A phenylalanine, set in a loop just ahead of the last strand, is the landmark of this site on a KTSC domain-containing protein from Flavobacteriaceae. The binder is a nanobody of 126 residues. All structures and binding outcomes here come from prediction, and none has been measured.

Target sequence: MKAMRWVTYPLSQPEESGLYVVNFKTHNVYMTVLSFFDKNTKKWYDSNDREKLIEGINAFNPFKITYYVHP

Starting nanobody: EVQLVESGGGVVQPGGSLRLSCAASGFTDGYIIDYWYRQAAGIERELIASIDSDGITNYVDSVKGRFTISRDNSENTMYLQMNSLRAEDTGLYYCARLIIIFEDEETGPAPAYMYWGQGTLVTVSS

The predicted pose of the binder on its target:
């Protein structure tokens, strides 16, 4: 099992729009979730609601995530 | 079949404690991040705690110091110990699991799957 690899944001940015595992700061805590990055706006969105911004992105895993619908 | 099943919800007075369980079955191997979410009436589901495959835990400020997430791999069960409960903790509590399959070659996107439990109700009322 591979350890999580973090790339510091915004120093580096994803090359493509898509879902990524991110670490973000909310108040005084850090959380790790999936988030959608839009390369055209440079904004991160909730994985379930593309109108809900996620602010405070500290780092991301550089592998783009592909969701598979489990039957 | 892949399944997450919550249990342990109930009615408790302010200042009380509850321990929620999330039993997992049918899952394949992968990098796992387990979560607890809660949803109060008329409000969107709120992430409150997480624990990853490395055992790293995180909490939102509103529960930090009162709630403890943990996992027992031998029983495939995740827990949320809730202490010093308040009226605002009332809601439906869901466990969720994100499984990510990282390829050794690192040449393409990593597949990921999100699973949800059905929820267990916690009511904090005097």
């Amino acid at each position: 099992m591979k350890a999580m690899r973090w790339v510091t944001y915004p120093l580096s940015q994803p090359e493509e729009s898509g879902l990524y595992v991110v670490n973000f700061k909310t108040h005084n805590v850090y959380m790790t979730v999936l988030s959608f990055f839009d390369k055209n706006t440079k904004k991160w969105y909730d994985s379930n609601d593309r109108e809900k911004l996620i602010e405070g992105i500290n780092a991301f895993n550089p592998f783009k995530i592909t969701y598979y619908v489990h039957p | 079949e892949v399944q997450l099943v919550e249990s342990g919800g109930g009615v408790v007075q302010p200042g009380g404690s509850l321990r929620l369980s999330c039993a997992a079955s049918g899952f394949t191997d992968g990098y796992i991040i387990d979560y607890w979410y809660r949803q109060a009436a008329g409000i969107e589901r709120e992430l409150i705690a997480s624990i990853d495959s490395d055992g790293i835990t995180n909490y939102v400020d509103s529960v930090k110091g009162r709630f403890t997430i943990s996992r027992d791999n031998s029983e495939n069960t995740m827990y949320l110990q809730m202490n010093s409960l308040r009226a605002e903790d009332t809601g439906l509590y869901y466990c969720a699991r994100l499984i990510i399959i990282f390829e050794d070659e690192e040449t393409g996107p990593a597949p990921a799957y999100m699973y949800w439990g059905q929820g267990t109700l916690v009511t904090v009322s005097s």

Numbering is sequential along each chain and follows no antibody scheme. At the start, CDR3 residues Ala110 and Ala112 form backbone hydrogen bonds with the target strand from Lys64 to Tyr68, while binder Phe102 lies against Met4, Asn61 and the landmark Phe63 of the target. Binder Ile33, Tyr35, Leu47 and Asn58 meet another target strand, from Tyr30 to Thr32. Each variant is compared with the parent sequence, the best design so far.

The first variant, p.Gly30Phe+p.Phe102Ile, is a poorer predicted binder. In the parent sequence, Gly30 of CDR1 has no stable contact, whereas Phe102 touches target Met4, Asn61 and Phe63. The variant cannot be placed reliably on the target, so the cost of losing one ring cannot be separated from that of adding the other.

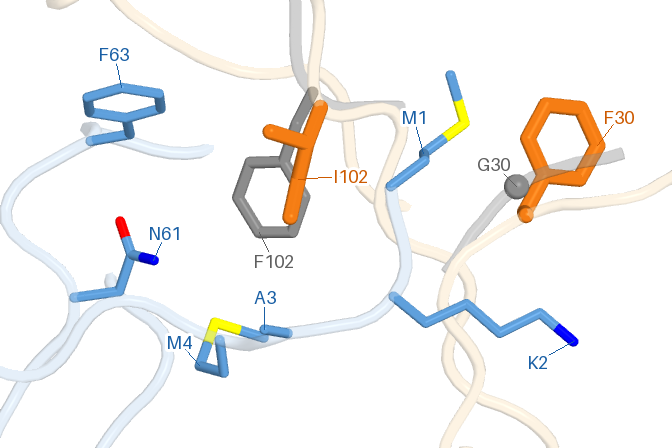
Close-up of p.Gly30Phe+p.Phe102Ile, with old side chains gray, new ones orange, and target residues, including Met4, Asn61 and Phe63, blue. Each close-up shows one of several predicted models, with close polar atoms joined by dashes; the text follows the consensus of the predictions, so the two can differ.

In CDR3, p.Glu106Met is computed to be neutral. The glutamate only grazes target Arg5 and Phe63. Methionine settles against Phe63, but binder Phe102 loses touch with that ring, so one hydrophobic contact may simply replace another.

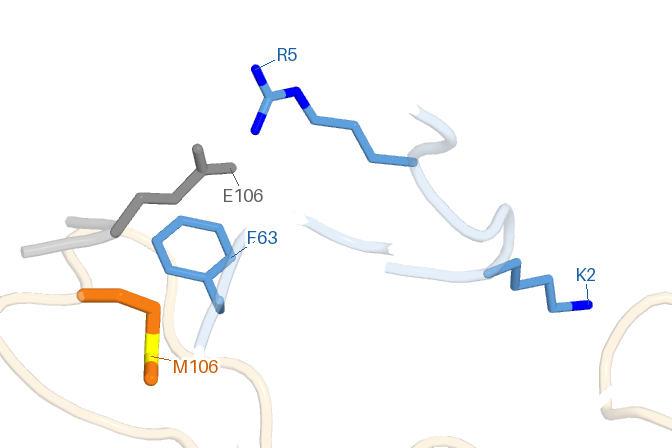
The p.Glu106Met substitution beside target Lys2, Arg5 and Phe63.

The predicted effect of p.Ala112Leu is negative. The CDR3 alanine rests against target Ile65 while its backbone bonds to Thr66 and Tyr68. With leucine, no dependable binding arrangement emerges, possibly because the paired backbones leave little room for a larger side chain.

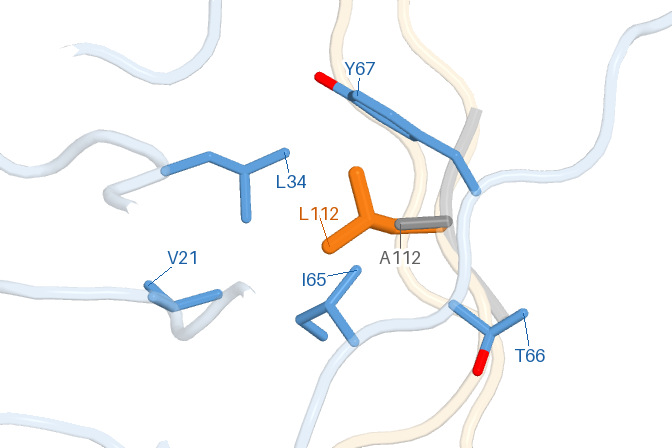
The p.Ala112Leu variant laid onto the earlier pose, near target Ile65, Thr66 and Tyr67.

Combining p.Glu106Arg+p.Tyr115Phe leaves predicted binding about the same. Arginine, like glutamate, only brushes target Phe63. Binder Phe115 lacks the tyrosine's steady contact with target His70, while binder Tyr31 gains one with target Lys2. These changes may be minor or may cancel.

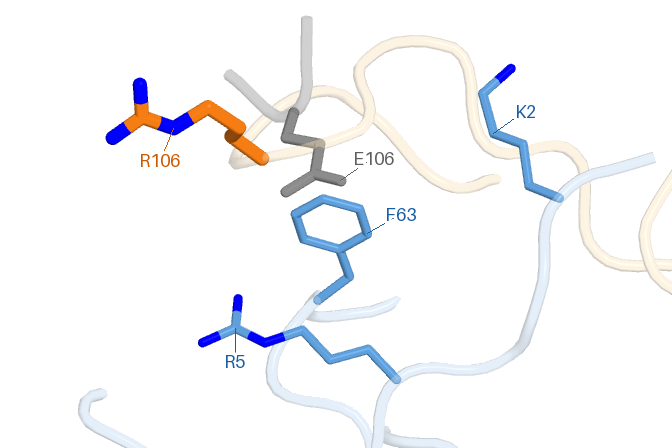
The p.Glu106Arg substitution with target Lys2, Arg5 and Phe63.

The substitution p.Pro109Val is computed to be strongly favorable and enters the parent sequence. Both side chains lie against target Lys64, but neighboring binder Gly108 now makes a backbone hydrogen bond with that lysine. Removing proline's constrained ring plausibly lets CDR3 extend its pairing with the target strand. The gain comes despite a lost salt bridge between binder Glu44 and target Lys52.

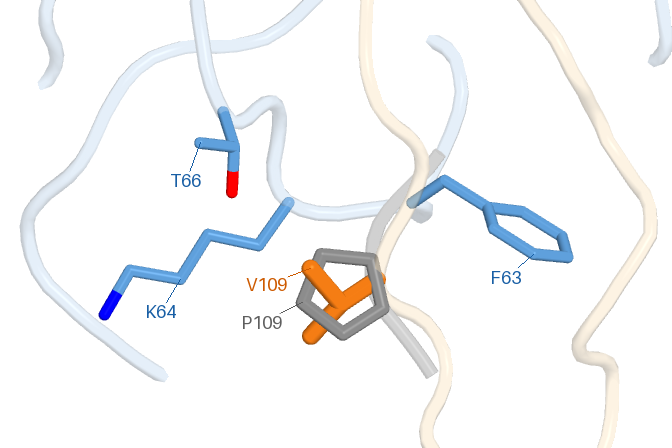
The p.Pro109Val substitution alongside target Phe63, Lys64 and Thr66.

The variant p.Tyr31Glu+p.Asn58Gln is a much poorer predicted binder. In CDR1, glutamate gives up the tyrosine's contact with target Met4, while in CDR2, glutamine keeps the contacts with target Tyr30 and Met31. Binder Pro111 and Met114 also lose contacts along the target's last strand. A charge facing nonpolar methionine is a reasonable suspect, but neither substitution is tested alone.

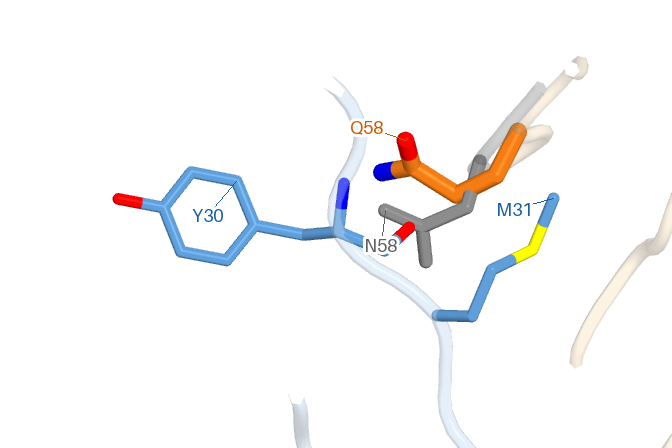
The p.Asn58Gln substitution next to target Tyr30 and Met31.

For p.Asp52Thr, the predicted effect is neutral, and the parent sequence stays. This CDR2 aspartate has no lasting contact, and threonine only just reaches target Thr32. The salt bridge from binder Glu44 returns without evident benefit.

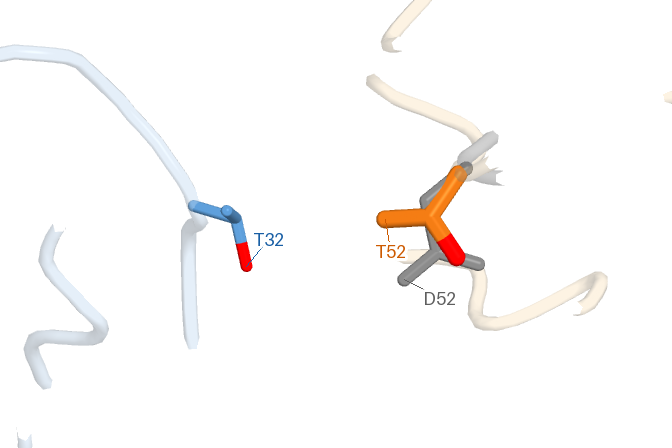
The p.Asp52Thr substitution near target Thr32.

In CDR1, p.Ile33Gln is computed to be unfavorable. Both residues touch target Thr32, and binder Glu44 regains its salt bridge, so the contacts do not explain the decline. A flexible polar amide may suit this spot less than a branched hydrocarbon.

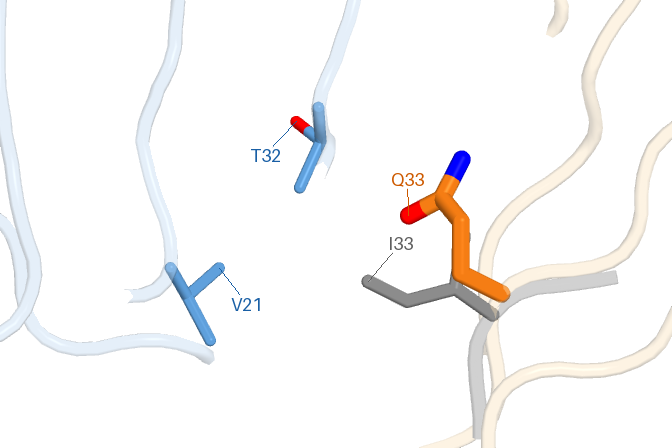
The p.Ile33Gln substitution with target Val21 and Thr32.

The variant p.Asp29Glu is a comparable predicted binder. Neither acid engages the target steadily from this CDR1 position, and restoring the binder's Glu44 salt bridge again makes no clear difference.

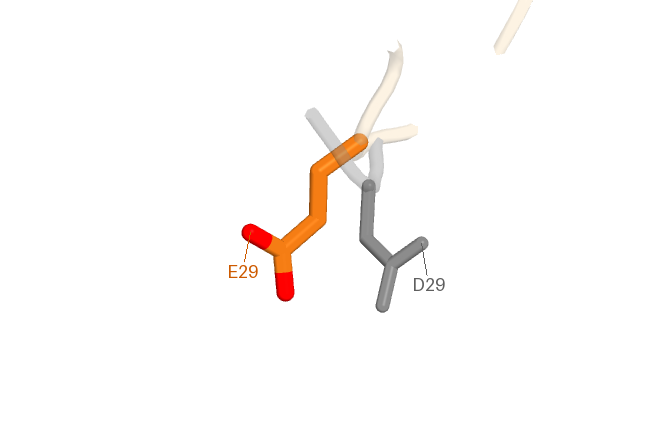
The p.Asp29Glu substitution, with no target residue close enough to draw.

The predicted effect of p.Asp52Thr+p.Asn58Pro is strongly positive, and both substitutions are carried forward. Binder Thr52 makes no stable contact, and Pro58 keeps target Met31 while releasing Tyr30. In the framework, Val60 now meets target His27, Asp61 hydrogen-bonds to target Asn28, and Glu44 recovers its salt bridge. Since threonine alone is neutral in the same background, proline probably drives the gain, perhaps by shaping the backbone so that the adjoining framework reaches the target.

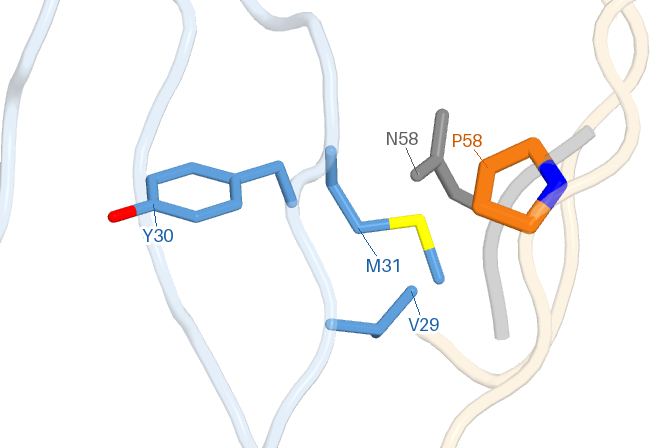
The p.Asn58Pro substitution beside target Val29, Tyr30 and Met31.

With p.Ala110Trp, the nanobody is a poorer predicted binder. Tryptophan keeps the alanine's contact with target Phe63 and adds Ile65, but its backbone bonds only to Thr66, having lost Lys64. Binder Asp54 also lets go of target Ala3 and Met4. The added bulk seems to cost more in backbone pairing than it returns in packing.

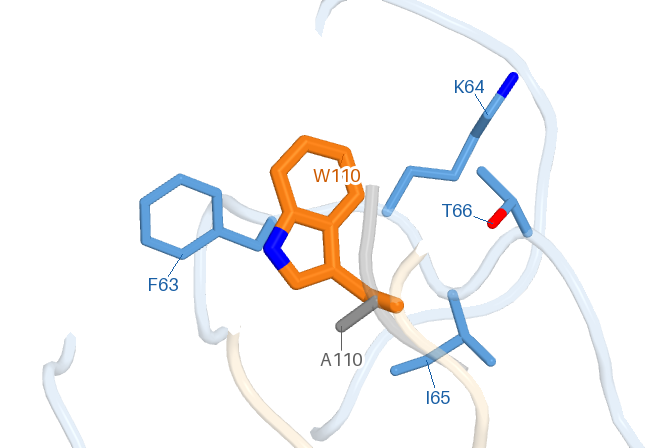
The p.Ala110Trp substitution with target Phe63, Lys64, Ile65 and Thr66.

The substitution p.Pro58Leu is computed to be highly unfavorable. Leucine retains target Met31 and also reaches Phe24, yet the framework's links to target His27, Asn28 and Lys52 disappear. This supports the idea that proline contributes through backbone shape more than hydrophobicity.

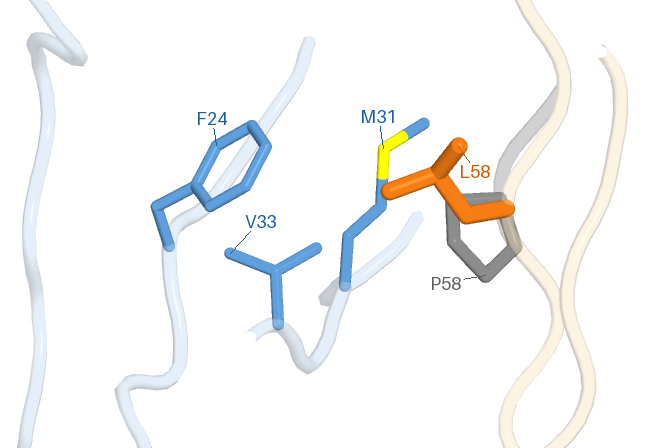
The p.Pro58Leu substitution near target Phe24, Met31 and Val33, with the old binder laid onto the new pose.

For p.Tyr35Asn, the predicted effect is large and negative. The tyrosine hydrogen-bonds to the backbone of target Thr32, whereas asparagine merely skims Thr32 and Val33. An amide can form such bonds too, but this one is probably too short to span the gap.

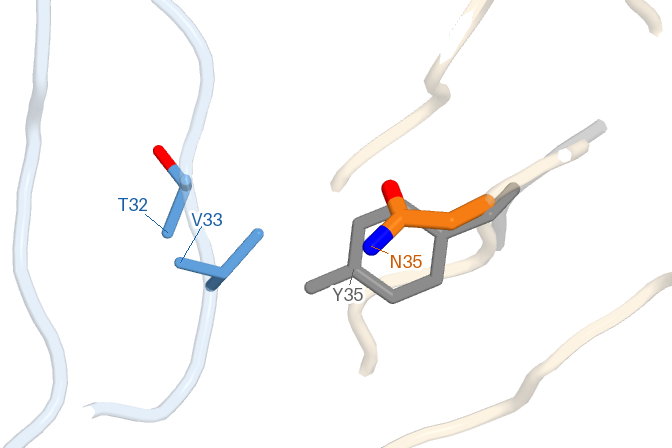
The p.Tyr35Asn substitution facing target Thr32 and Val33.

The variant p.Tyr31Met+p.Ser50Asp is a far poorer predicted binder. Methionine keeps target Met4 and trades Lys2 for Ala3. Where serine hardly reaches target Met31, aspartate contacts it and bonds to the backbone of target Thr32. However, binder Ile33, Pro58 and Val60 lose their partners, with Pro58 moving to target Trp6, Asn23 and Ala59. This suggests a rearranged interface, for which either substitution could be responsible.

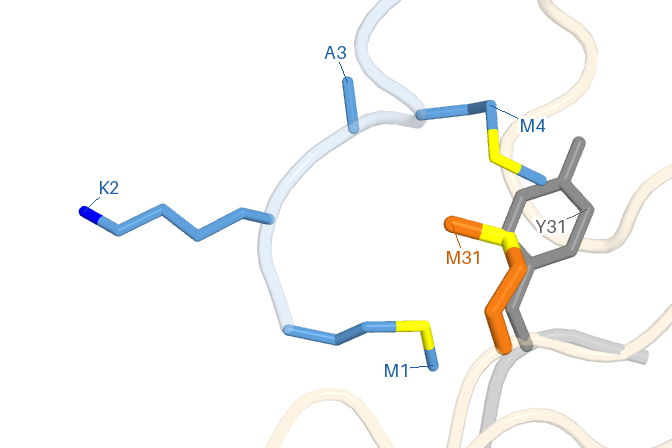
The p.Tyr31Met substitution beside target Met1, Lys2, Ala3 and Met4.

In CDR3, p.Phe102Ile+p.Gly108Pro is computed to be strongly unfavorable. Isoleucine holds target Phe63 but loses Met4 and Asn61, and binder Glu105 slips off Phe63. Proline preserves the glycine's backbone bond to target Lys64. The missing aromatic ring is a plausible cause, although strain from proline cannot be excluded.

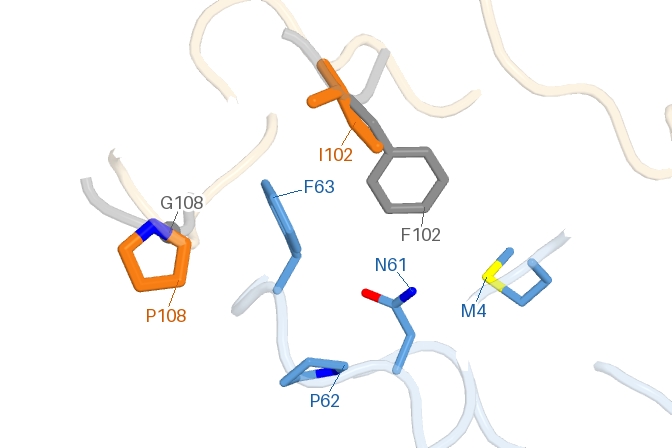
The p.Phe102Ile+p.Gly108Pro substitutions with target Met4, Asn61, Pro62 and Phe63.

The predicted effect of p.Glu105Tyr is negligible. Both side chains lean on target Phe63 from CDR3, and the aromatic ring finds no additional partner.

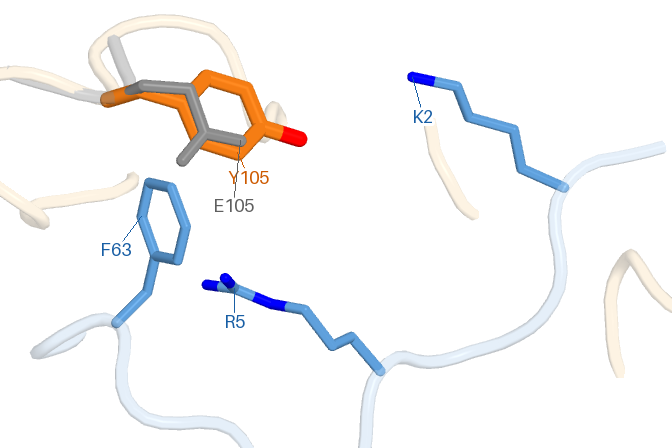
The p.Glu105Tyr substitution near target Lys2, Arg5 and Phe63.

The pair p.Pro58Tyr+p.Tyr59Gln yields a much poorer predicted binder. The new tyrosine spreads over target Val29, Tyr30 and Met31, while glutamine loses the faint contacts of binder Tyr59. As with leucine at binder position 58, the framework parts from target His27, Asn28 and Lys52, which again suggests a cost to removing proline.

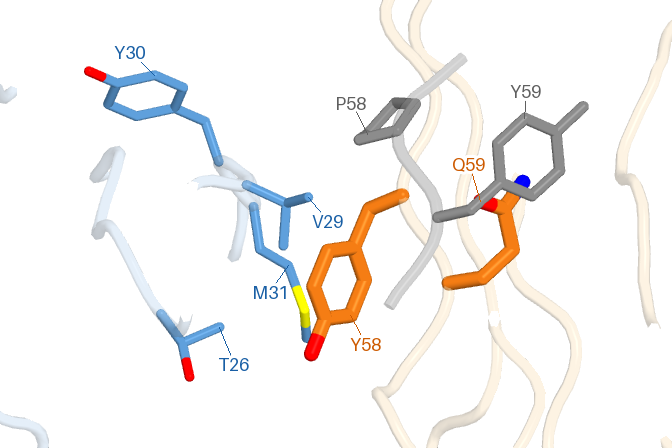
The p.Pro58Tyr+p.Tyr59Gln substitutions alongside target Thr26, Val29, Tyr30 and Met31.

The variant p.Gly55Ser+p.Tyr113Glu is computed to be neutral and is not kept. Serine, like glycine, scarcely meets target Met1. Glutamate maintains the tyrosine's contact with target Tyr68 and adds a hydrogen bond to His70, but binder Asp54 loses its bond to the backbone of target Met4, perhaps an even trade.

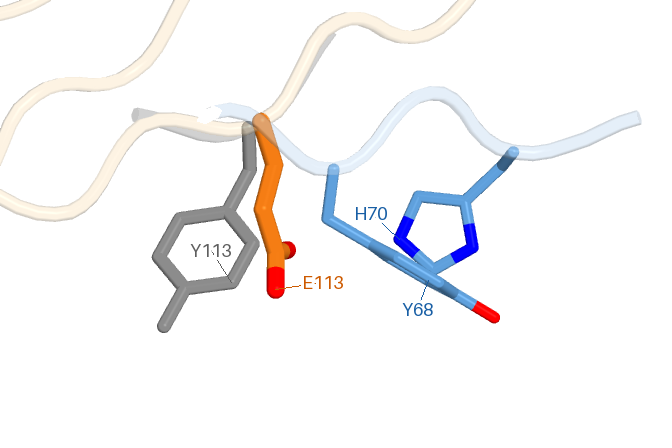
The p.Tyr113Glu substitution with target Tyr68 and His70.

The best design overall is p.Asp52Thr+p.Asn58Pro+p.Pro109Val, a far better predicted binder than the starting nanobody, with a confidently modelled interface.

Final nanobody: EVQLVESGGGVVQPGGSLRLSCAASGFTDGYIIDYWYRQAAGIERELIASITSDGITPYVDSVKGRFTISRDNSENTMYLQMNSLRAEDTGLYYCARLIIIFEDEETGVAPAYMYWGQGTLVTVSS

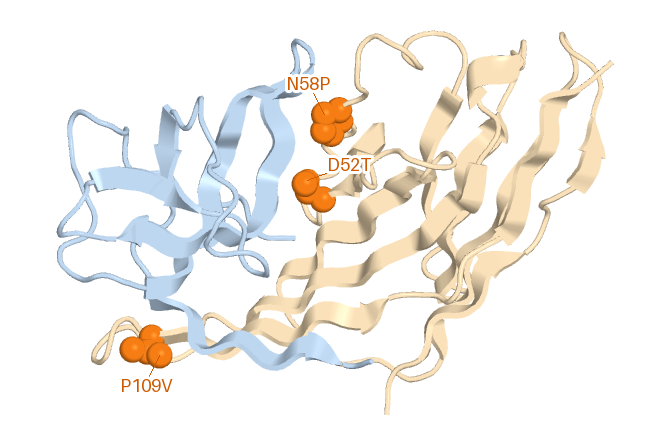
The whole final complex, with the target pale blue, the binder pale orange, and side chains that differ from the start as orange spheres.

Against this target, the predictions favor a CDR3 whose backbone pairs with the strand from Lys64 to His70, through binder Gly108, Ala110, Ala112 and Met114. Valine is preferred to proline at binder position 109, and small side chains to bulky ones at 110 and 112. Binder Leu98 and Ile100 supply hydrophobic packing. Aromatic Phe102 and Tyr31 cover target Met4 and appear worth keeping, although that evidence comes only from paired substitutions.

Around the target's Tyr30 to Thr32 strand, the predictions favor a nonpolar isoleucine at binder position 33, a long hydrogen-bonding tyrosine at 35, and proline at 58, with framework Val60 and Asp61 meeting target His27 and Asn28. They show little return from the substitutions tried at binder positions 29, 105 and 106, or from the Glu44 salt bridge alone. Above all, they argue against larger side chains that gain local contacts at the expense of backbone pairing or the framework's fit to the target.